The target is a translation elongation factor IF5A C-terminal domain-containing protein from an unclassified Panagrolaimus.

Target sequence: MSEDTDSVYYCSASLISKRGLIVLNKRPCRVSEIKEEDGKVHMVAHDILIEDKEYQSTFASDDEVGVPVVDRKNYQLQKIIKGKTLLLKSDDGKEKEMALPIGDLGEEIQRAFEKYGKEVMVLVISWENEEAAISFKAPEEDEGEMYDEEEE

Starting minibinder sequence: MIYVYNEKYGEQEFGSVGEAIAFLKWLIKKGRKKGEVIYYDEDGNEEEYLVYFKNKKDYEKVLKILKKLA

The two are predicted to dock like this:
């Protein structure tokens, strides 16, 4: 009830729109479908950090729902260690490691890094101590390949 | 698309005016001093509005701008 943190705030379910963010089952999700009828809101949403995880929920239109406050940060890719770990560098010079994404994104990051090296920037989103690399930018790869349309 | 930036919470993305307003209200509740509203129209043009949260008039100005843009 008074459990506001720096990572979640609350609003009426009726204010959530398609492509909006919502906390469902304690997970940060992006709404992909929304339907309001008879004072209720029916939602389909997908986890923004875990691929291929879908939730469905129904709320009264005036129910309070949580909205995740997501941190978005671009990092310069320094190195890919053993084909499995990204070594990233933030704009203040601090380094961090995280897993290379599994699947197509990871393969594209690896190919971009082999071609452009440290010109590759990786977008990382995080929420409540969880994080995911969700896109990257490179001299030839950033034209028309934005992450925010579908995968989150 | 509507974005709201605050130095403590970073840039947040919203698909609607209502969601952006809810976040702005939350920033005021959290005692934030300002927020920057960034709007991109269908042609990709960017408009930015810096809002200081010192008084109710700043909030109402942002509401008028958002209703006009969205």
């Amino acid at each position: 009830m008074s459990e506001d943190t720096d990572s979640v705030y609350y609003c009426s379910a009726s204010l959530i729109s398609k492509r909006g963010l919502i906390v469902l089952n304690k997970r940060p999700c992006r709404v992909s479908e929304i339907k309001e009828e008879d004072g209720k809101v029916h939602m389909v949403a997908h986890d923004i950090l875990i691929e291929d995880k879908e939730y469905q929920s129904t709320f009264a239109s005036d129910d309070e729902v949580g909205v995740p406050v997501v941190d978005r940060k671009n990092y310069q890719l320094q190195k890919i260690i053993k084909g499995k770990t990204l070594l990233l560098k933030s704009d203040d010079g601090k380094e961090k490691e995280m897993a290379l994404p599994i699947g197509d994104l990871g393969e594209e990051i690896q190919r971009a890094f082999e071609k452009y090296g440290k010109e590759v920037m990786v977008l990382v989103i995080s929420w409540e101590n969880e994080e995911a690399a969700i896109s990257f930018k490179a001299p030839e790869e950033d034209e028309g390949e934005m992450y925010d349309e579908e995968e989150e | 698309m509507i974005y709201v930036y605050n130095e403590k919470y970073g840039e947040q993305e919203f698909g609607s005016v209502g969601e952006a307003i809810a976040f702005l209200k939350w920033l005021i509740k959290k005692g934030r001093k300002k927020g920057e509203v960034i709007y991109y129209d269908e042609d990709g043009n960017e408009e930015e509005y810096l809002v200081y949260f010192k008084n109710k008039k700043d909030y109402e100005k942002v509401l008028k701008i958002l209703k006009k843009l969205a």

All structures here are computed rather than measured, and each change in binding reflects how a prediction scores that variant's interface.

The first variant, Y9F, is a poorer predicted binder than the starting design. Tyr9, on the binder's second strand, packs against the target's Asp6 and Val69 and hydrogen bonds to Asp6. Phenylalanine keeps the packing but lacks the hydroxyl for that bond, a loss that may matter in this setting. The starting sequence remains the working design.

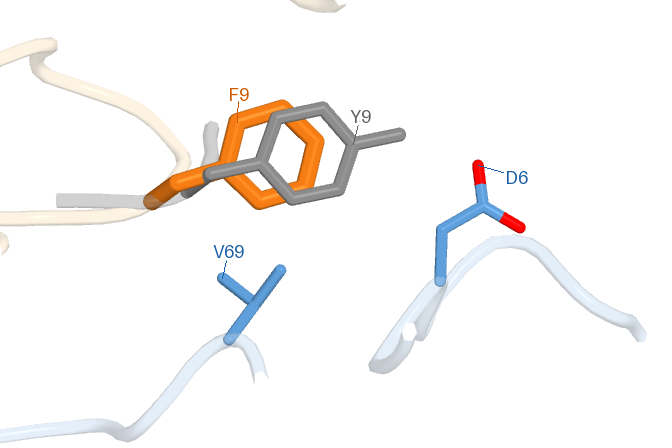
Y9F beside the target's Asp6 and Val69, with the old side chain in gray, the new one in orange and target residues in blue. Only one of the repeated predictions is pictured each time, with dashes for its possible hydrogen bonds; only those that persist from model to model count as bonds in the text.

With W26F, the modelled interaction gets stronger. Trp26, in the binder's first helix, lies against the target's Asp6, Tyr9 and Val69. Phenylalanine keeps the latter two contacts and trades Asp6 for Asp4. Elsewhere, binder Gln12 stops packing on target Val69, and binder Glu13 loses its salt bridge to target Arg30. The smaller ring may fit this site well enough to outweigh those losses. W26F enters the working design.

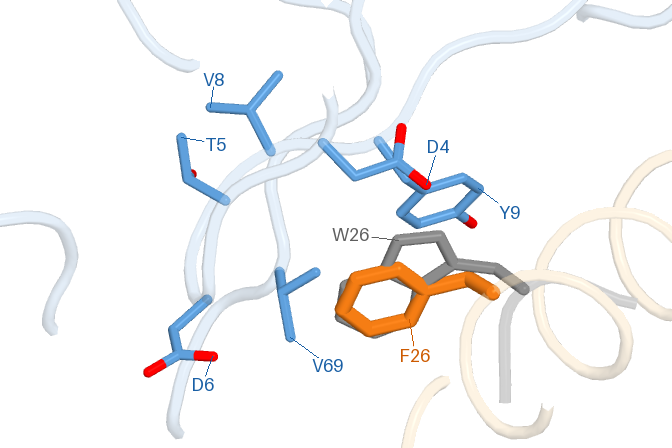
W26F among the target's Asp4, Asp6, Tyr9 and Val69.

E19G comes out far behind in the prediction. Glu19, also in the binder's first helix, rests on the target's Leu15, Ile16 and Ser17 and hydrogen bonds to both the side chain and the backbone of Ser17. Glycine has no side chain to do any of this, and the variant cannot be placed reliably on the target. The glutamate appears to be an anchor, and it stays.

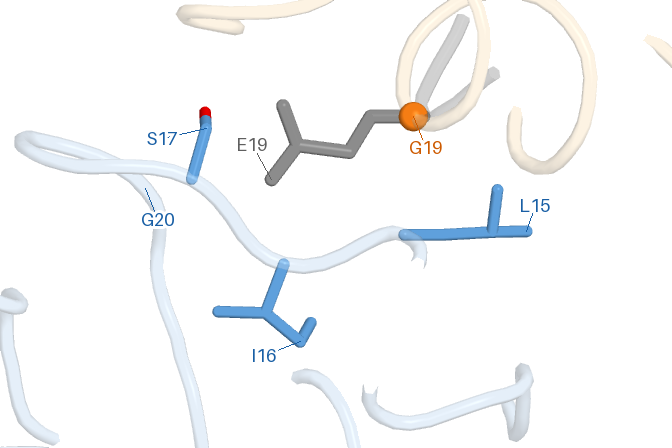
E19G near the target's Leu15, Ile16 and Ser17.

The double mutation A22L+F23V is far inferior by the score. In the working design's first helix, Ala22 only grazes the target's Tyr9 and Cys11, while Phe23 packs on that same tyrosine. The variant has no dependable bound structure. Leucine may crowd the interface, or valine may be a poor substitute for an aromatic ring, but the two effects cannot be separated. Neither mutation is kept.

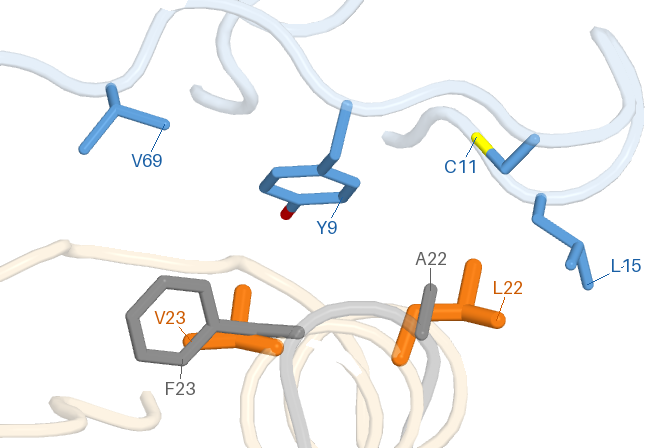
A22L+F23V with the target's Tyr9, Cys11, Leu15 and Val69.

K8L yields a much poorer predicted binder. Lys8, in a binder loop, forms a salt bridge with the target's Asp6, whereas leucine packs against the target's Glu3 and Thr5. Binder Phe26 shifts from target Asp4 to Asp6, and binder Lys29 loses its salt bridge to Asp4, although binder Glu13 regains its bridge to target Arg30. This acidic stretch of the target seems to favor a positive partner over a hydrophobic one, and Lys8 is retained.

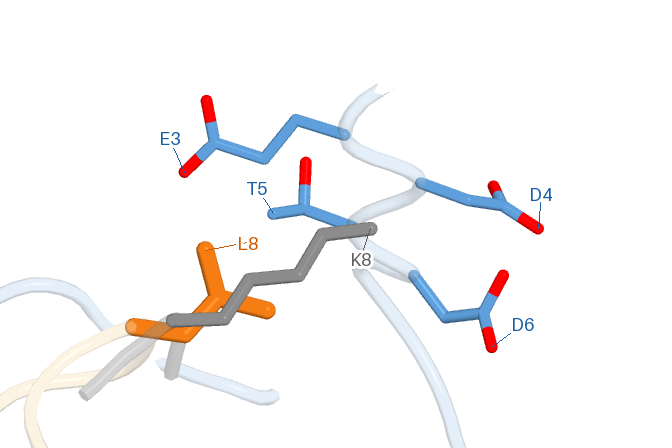
K8L alongside the target's Glu3, Asp4, Thr5 and Asp6.

For G15R+F26Y, the modelled interaction gets much weaker. Gly15, in a binder loop, has only a glancing contact with the target's Ser17, and binder Phe26 packs on the target's Asp4, Tyr9 and Val69. No trustworthy binding arrangement emerges for the variant. Either the long, charged arginine or the added hydroxyl on the ring could be responsible, and both are dropped.

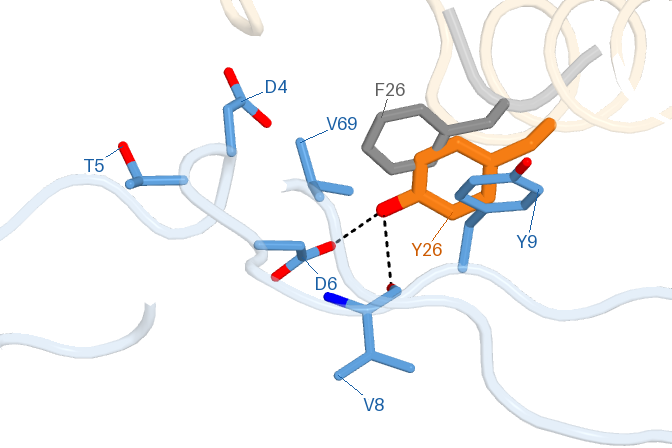
F26Y in relation to the target's Asp4, Asp6, Tyr9 and Val69.

G15S+E19F also falls far behind in the prediction, and its position on the target is uncertain. Serine adds a small polar group to the binder loop near target Ser17, while phenylalanine cannot make the hydrogen bonds that binder Glu19 forms with that residue. Given the result for E19G, losing the glutamate could be explanation enough, though the serine may contribute. The working design is unchanged.

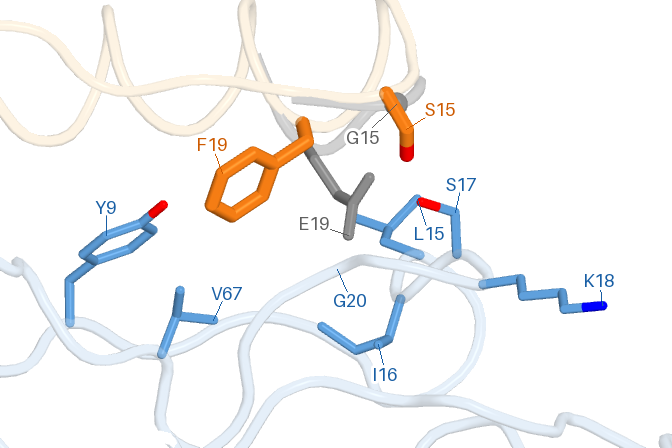
G15S+E19F laid onto the earlier design's pose, near the target's Tyr9, Leu15, Ile16 and Ser17.

G18S is inferior by the score and is set aside. Gly18, in the binder's first helix, makes only marginal contact with the target's Leu15, and the same is true of serine. The contacts do not explain the decline.

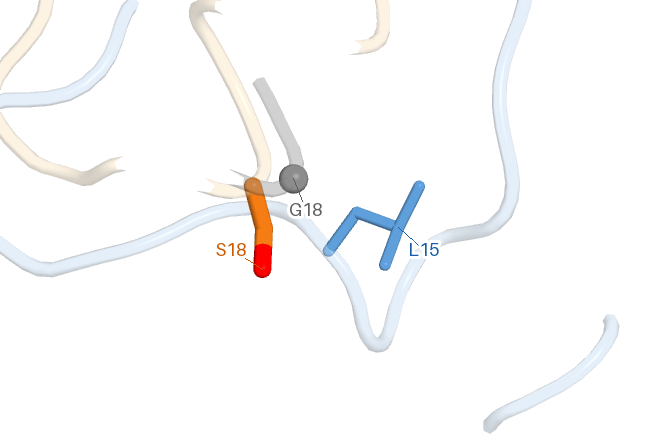
G18S next to the target's Leu15.

E19W makes a far poorer predicted binder, with no reliable placement on the target. Tryptophan offers ample surface for packing on the target's Leu15 and Ile16, but it has no carboxylate to accept hydrogen bonds from target Ser17. Bulk seems unable to replace that polar pairing, so the binder keeps Glu19.

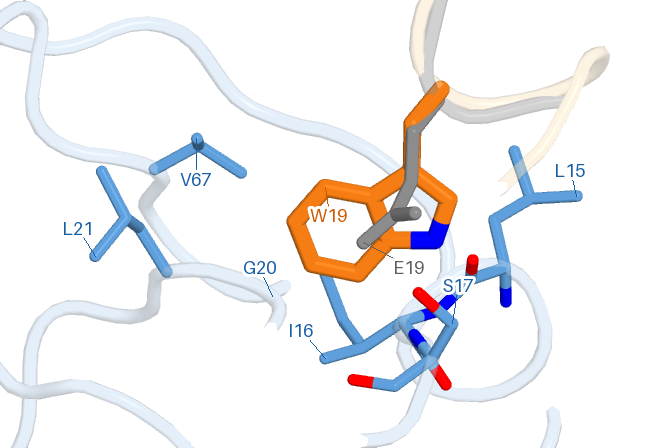
E19W laid onto the earlier design's pose, beside the target's Leu15, Ile16, Ser17 and Leu21.

G15P comes out ahead in the prediction. Where the binder's glycine only brushed target Ser17, proline packs against the target's Arg19 and Gly20. Its ring supplies a compact nonpolar surface and restricts the backbone, which may also steady the loop leading into the first helix. The working design now carries W26F+G15P.

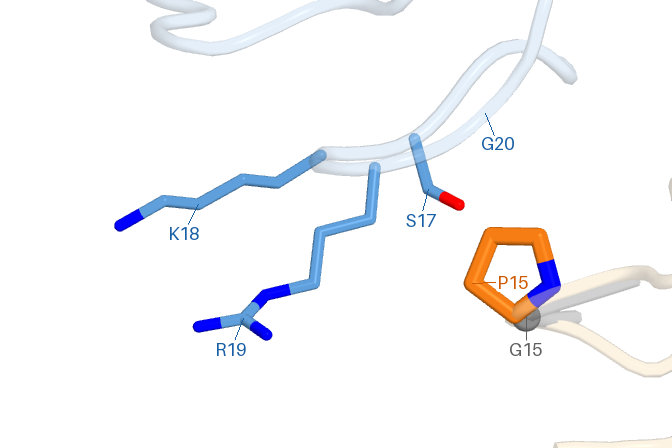
G15P with the target's Ser17, Lys18, Arg19 and Gly20.

The modelled interaction weakens sharply with E19D+K29S. Aspartate retains the charge of binder Glu19 and a hydrogen bond to target Ser17, but being one carbon shorter, it misses the backbone bond and the packing on target Leu15 and Ile16. Further along the helix, serine gives up the salt bridge from binder Lys29 to target Asp4, and binder Phe26 also loses touch with Asp4. New contacts from binder Ser16 to target Ser17 and from binder Ala22 to target Cys11 do not compensate. Either mutation could contribute to the drop, and neither is carried forward.

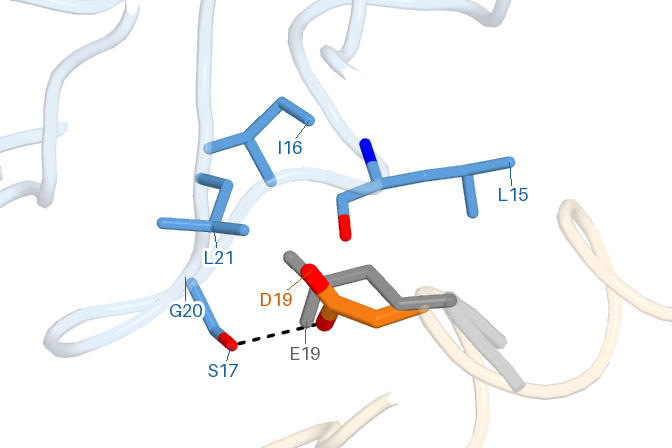
E19D facing the target's Leu15, Ile16 and Ser17.

E19R is far inferior by the score, and its bound structure is unreliable. Arginine is longer than the binder's glutamate, opposite in charge, and a hydrogen bond donor. The target's Ser17, particularly its backbone, probably calls for an acceptor here. Glu19 again stays.

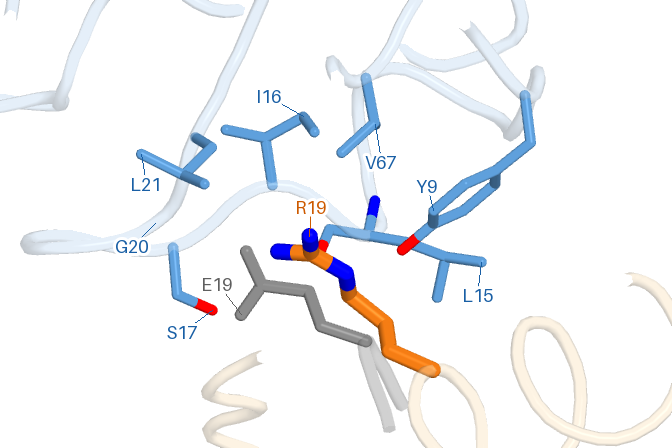
E19R near the target's Leu15, Ile16, Ser17 and Val67.

S16F lands well behind the working design in the prediction, by a large margin, and is discarded. Ser16, in the binder loop just after Pro15, scarcely reaches the target's Leu15 and Ser17, while phenylalanine does pack on Ser17. That added contact does not account for the loss. One possibility is that a small polar residue better supports the start of the binder's helix.

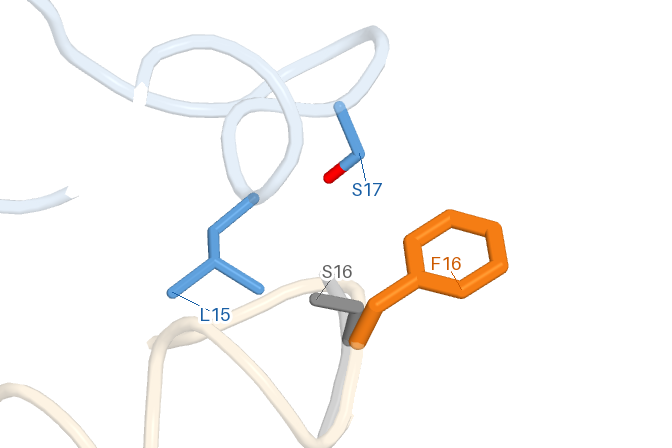
S16F beside the target's Leu15 and Ser17.

G18S, now made in the design containing Pro15, is about level by the score. The binder's serine again only skims target Leu15, and binder Lys29 gains some packing on target Asp4. The earlier penalty thus seems to depend on context, but serine offers no predicted advantage, and the working design keeps Gly18.

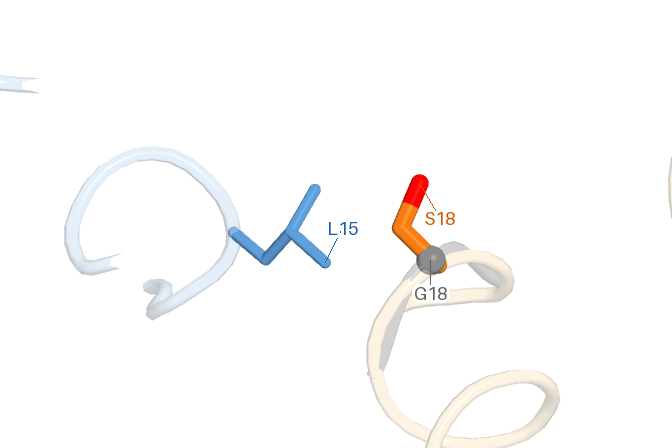
G18S and the neighboring target residue Leu15.

K29R+R32A gives a better predicted binder. Arginine preserves the salt bridge that Lys29, in the binder's first helix, makes with target Asp4. Position 32, in a binder loop, has no persistent contact with the target as either arginine or alanine. The broad guanidinium group of Arg29 may pair more favorably with the aspartate, but the contacts are unchanged in kind and neither mutation can be credited alone. Both join the working design.

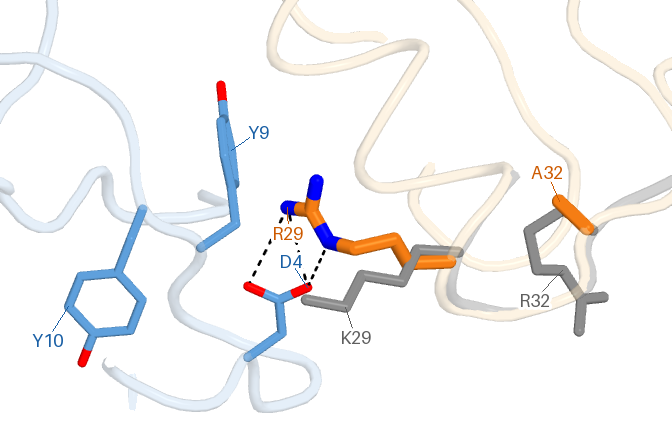
K29R+R32A, with the target's Asp4, Tyr9 and Tyr10 shown.

With E13T+E19I, the modelled interaction becomes much weaker. Position 13, on the binder's second strand, has no lasting target contact before or after the mutation. Isoleucine at binder position 19 packs on the target's Tyr9 and Cys11 in place of Leu15, Ile16 and Ser17, and both hydrogen bonds to Ser17 disappear. Binder Pro15 also loses target Arg19, while binder Phe23 and Lys30 gain packing on target Val69 and Asp6, respectively. The missing glutamate at 19 is the likelier cause, judging from the other variants there. The pair is not kept.

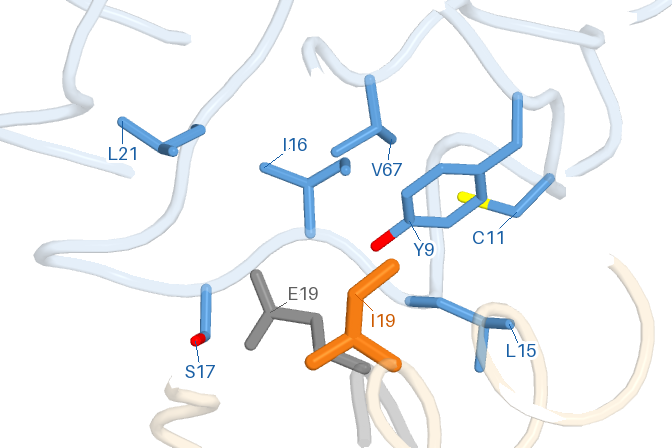
E19I among the target's Tyr9, Cys11, Leu15, Ile16 and Ser17.

Y9F, made in the current working design, leaves predicted binding essentially unchanged. As before, the binder's ring still packs on the target's Asp6 and Val69 but loses its hydrogen bond to Asp6. This time binder Lys30 gains packing on Asp6, which may offset the loss. The hydroxyl appears helpful in some backgrounds and dispensable in others, and Tyr9 is retained.

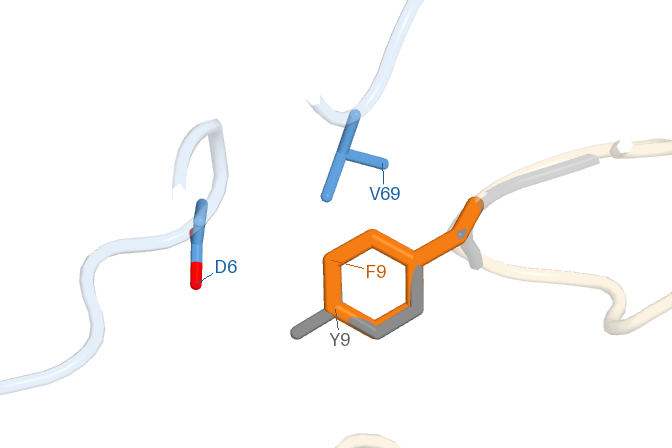
Y9F against the target's Asp6 and Val69.

The best design overall carries G15P+W26F+K29R+R32A. It is a far better predicted binder than the starting design, and its interface is modelled with confidence.

Final sequence: MIYVYNEKYGEQEFPSVGEAIAFLKFLIRKGAKKGEVIYYDEDGNEEEYLVYFKNKKDYEKVLKILKKLA

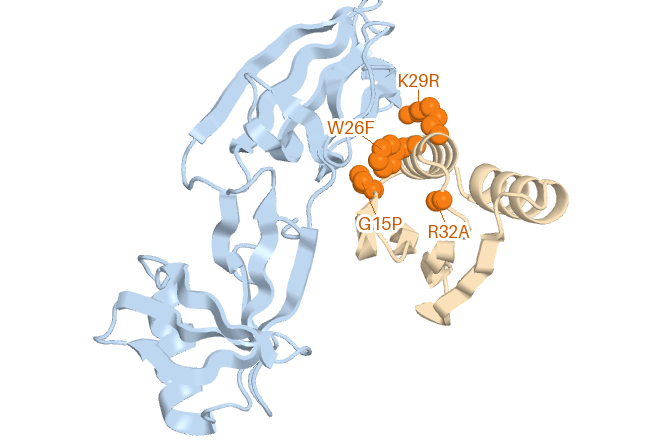
The whole final complex, with the target in pale blue, the binder in pale orange and the side chains that differ from the start as orange spheres.

Against this target, the predictions most consistently favor glutamate at binder position 19, where it has the length to pack on the target's Leu15 and Ile16 and the chemistry to hydrogen bond to Ser17 and its backbone. Nearby, they favor proline at binder position 15, against the target's Arg19 and Gly20. The target's acidic Asp4 and Asp6 suit positive partners, supplied by the binder's Lys8, Arg29 and Lys30. Binder aromatics at 9, 23 and 26 cover the target's Tyr9 and Val69, with phenylalanine preferred to tryptophan at 26 and tyrosine at least as good as phenylalanine at 9. Binder Gln12 adds a hydrogen bond to the backbone of target Val70.

The predictions argue against replacing binder Glu19, putting leucine in place of Lys8, or adding a bulky ring at 16, and serine at 18 brings no benefit. They also disfavor A22L+F23V and G15R+F26Y, though only as pairs.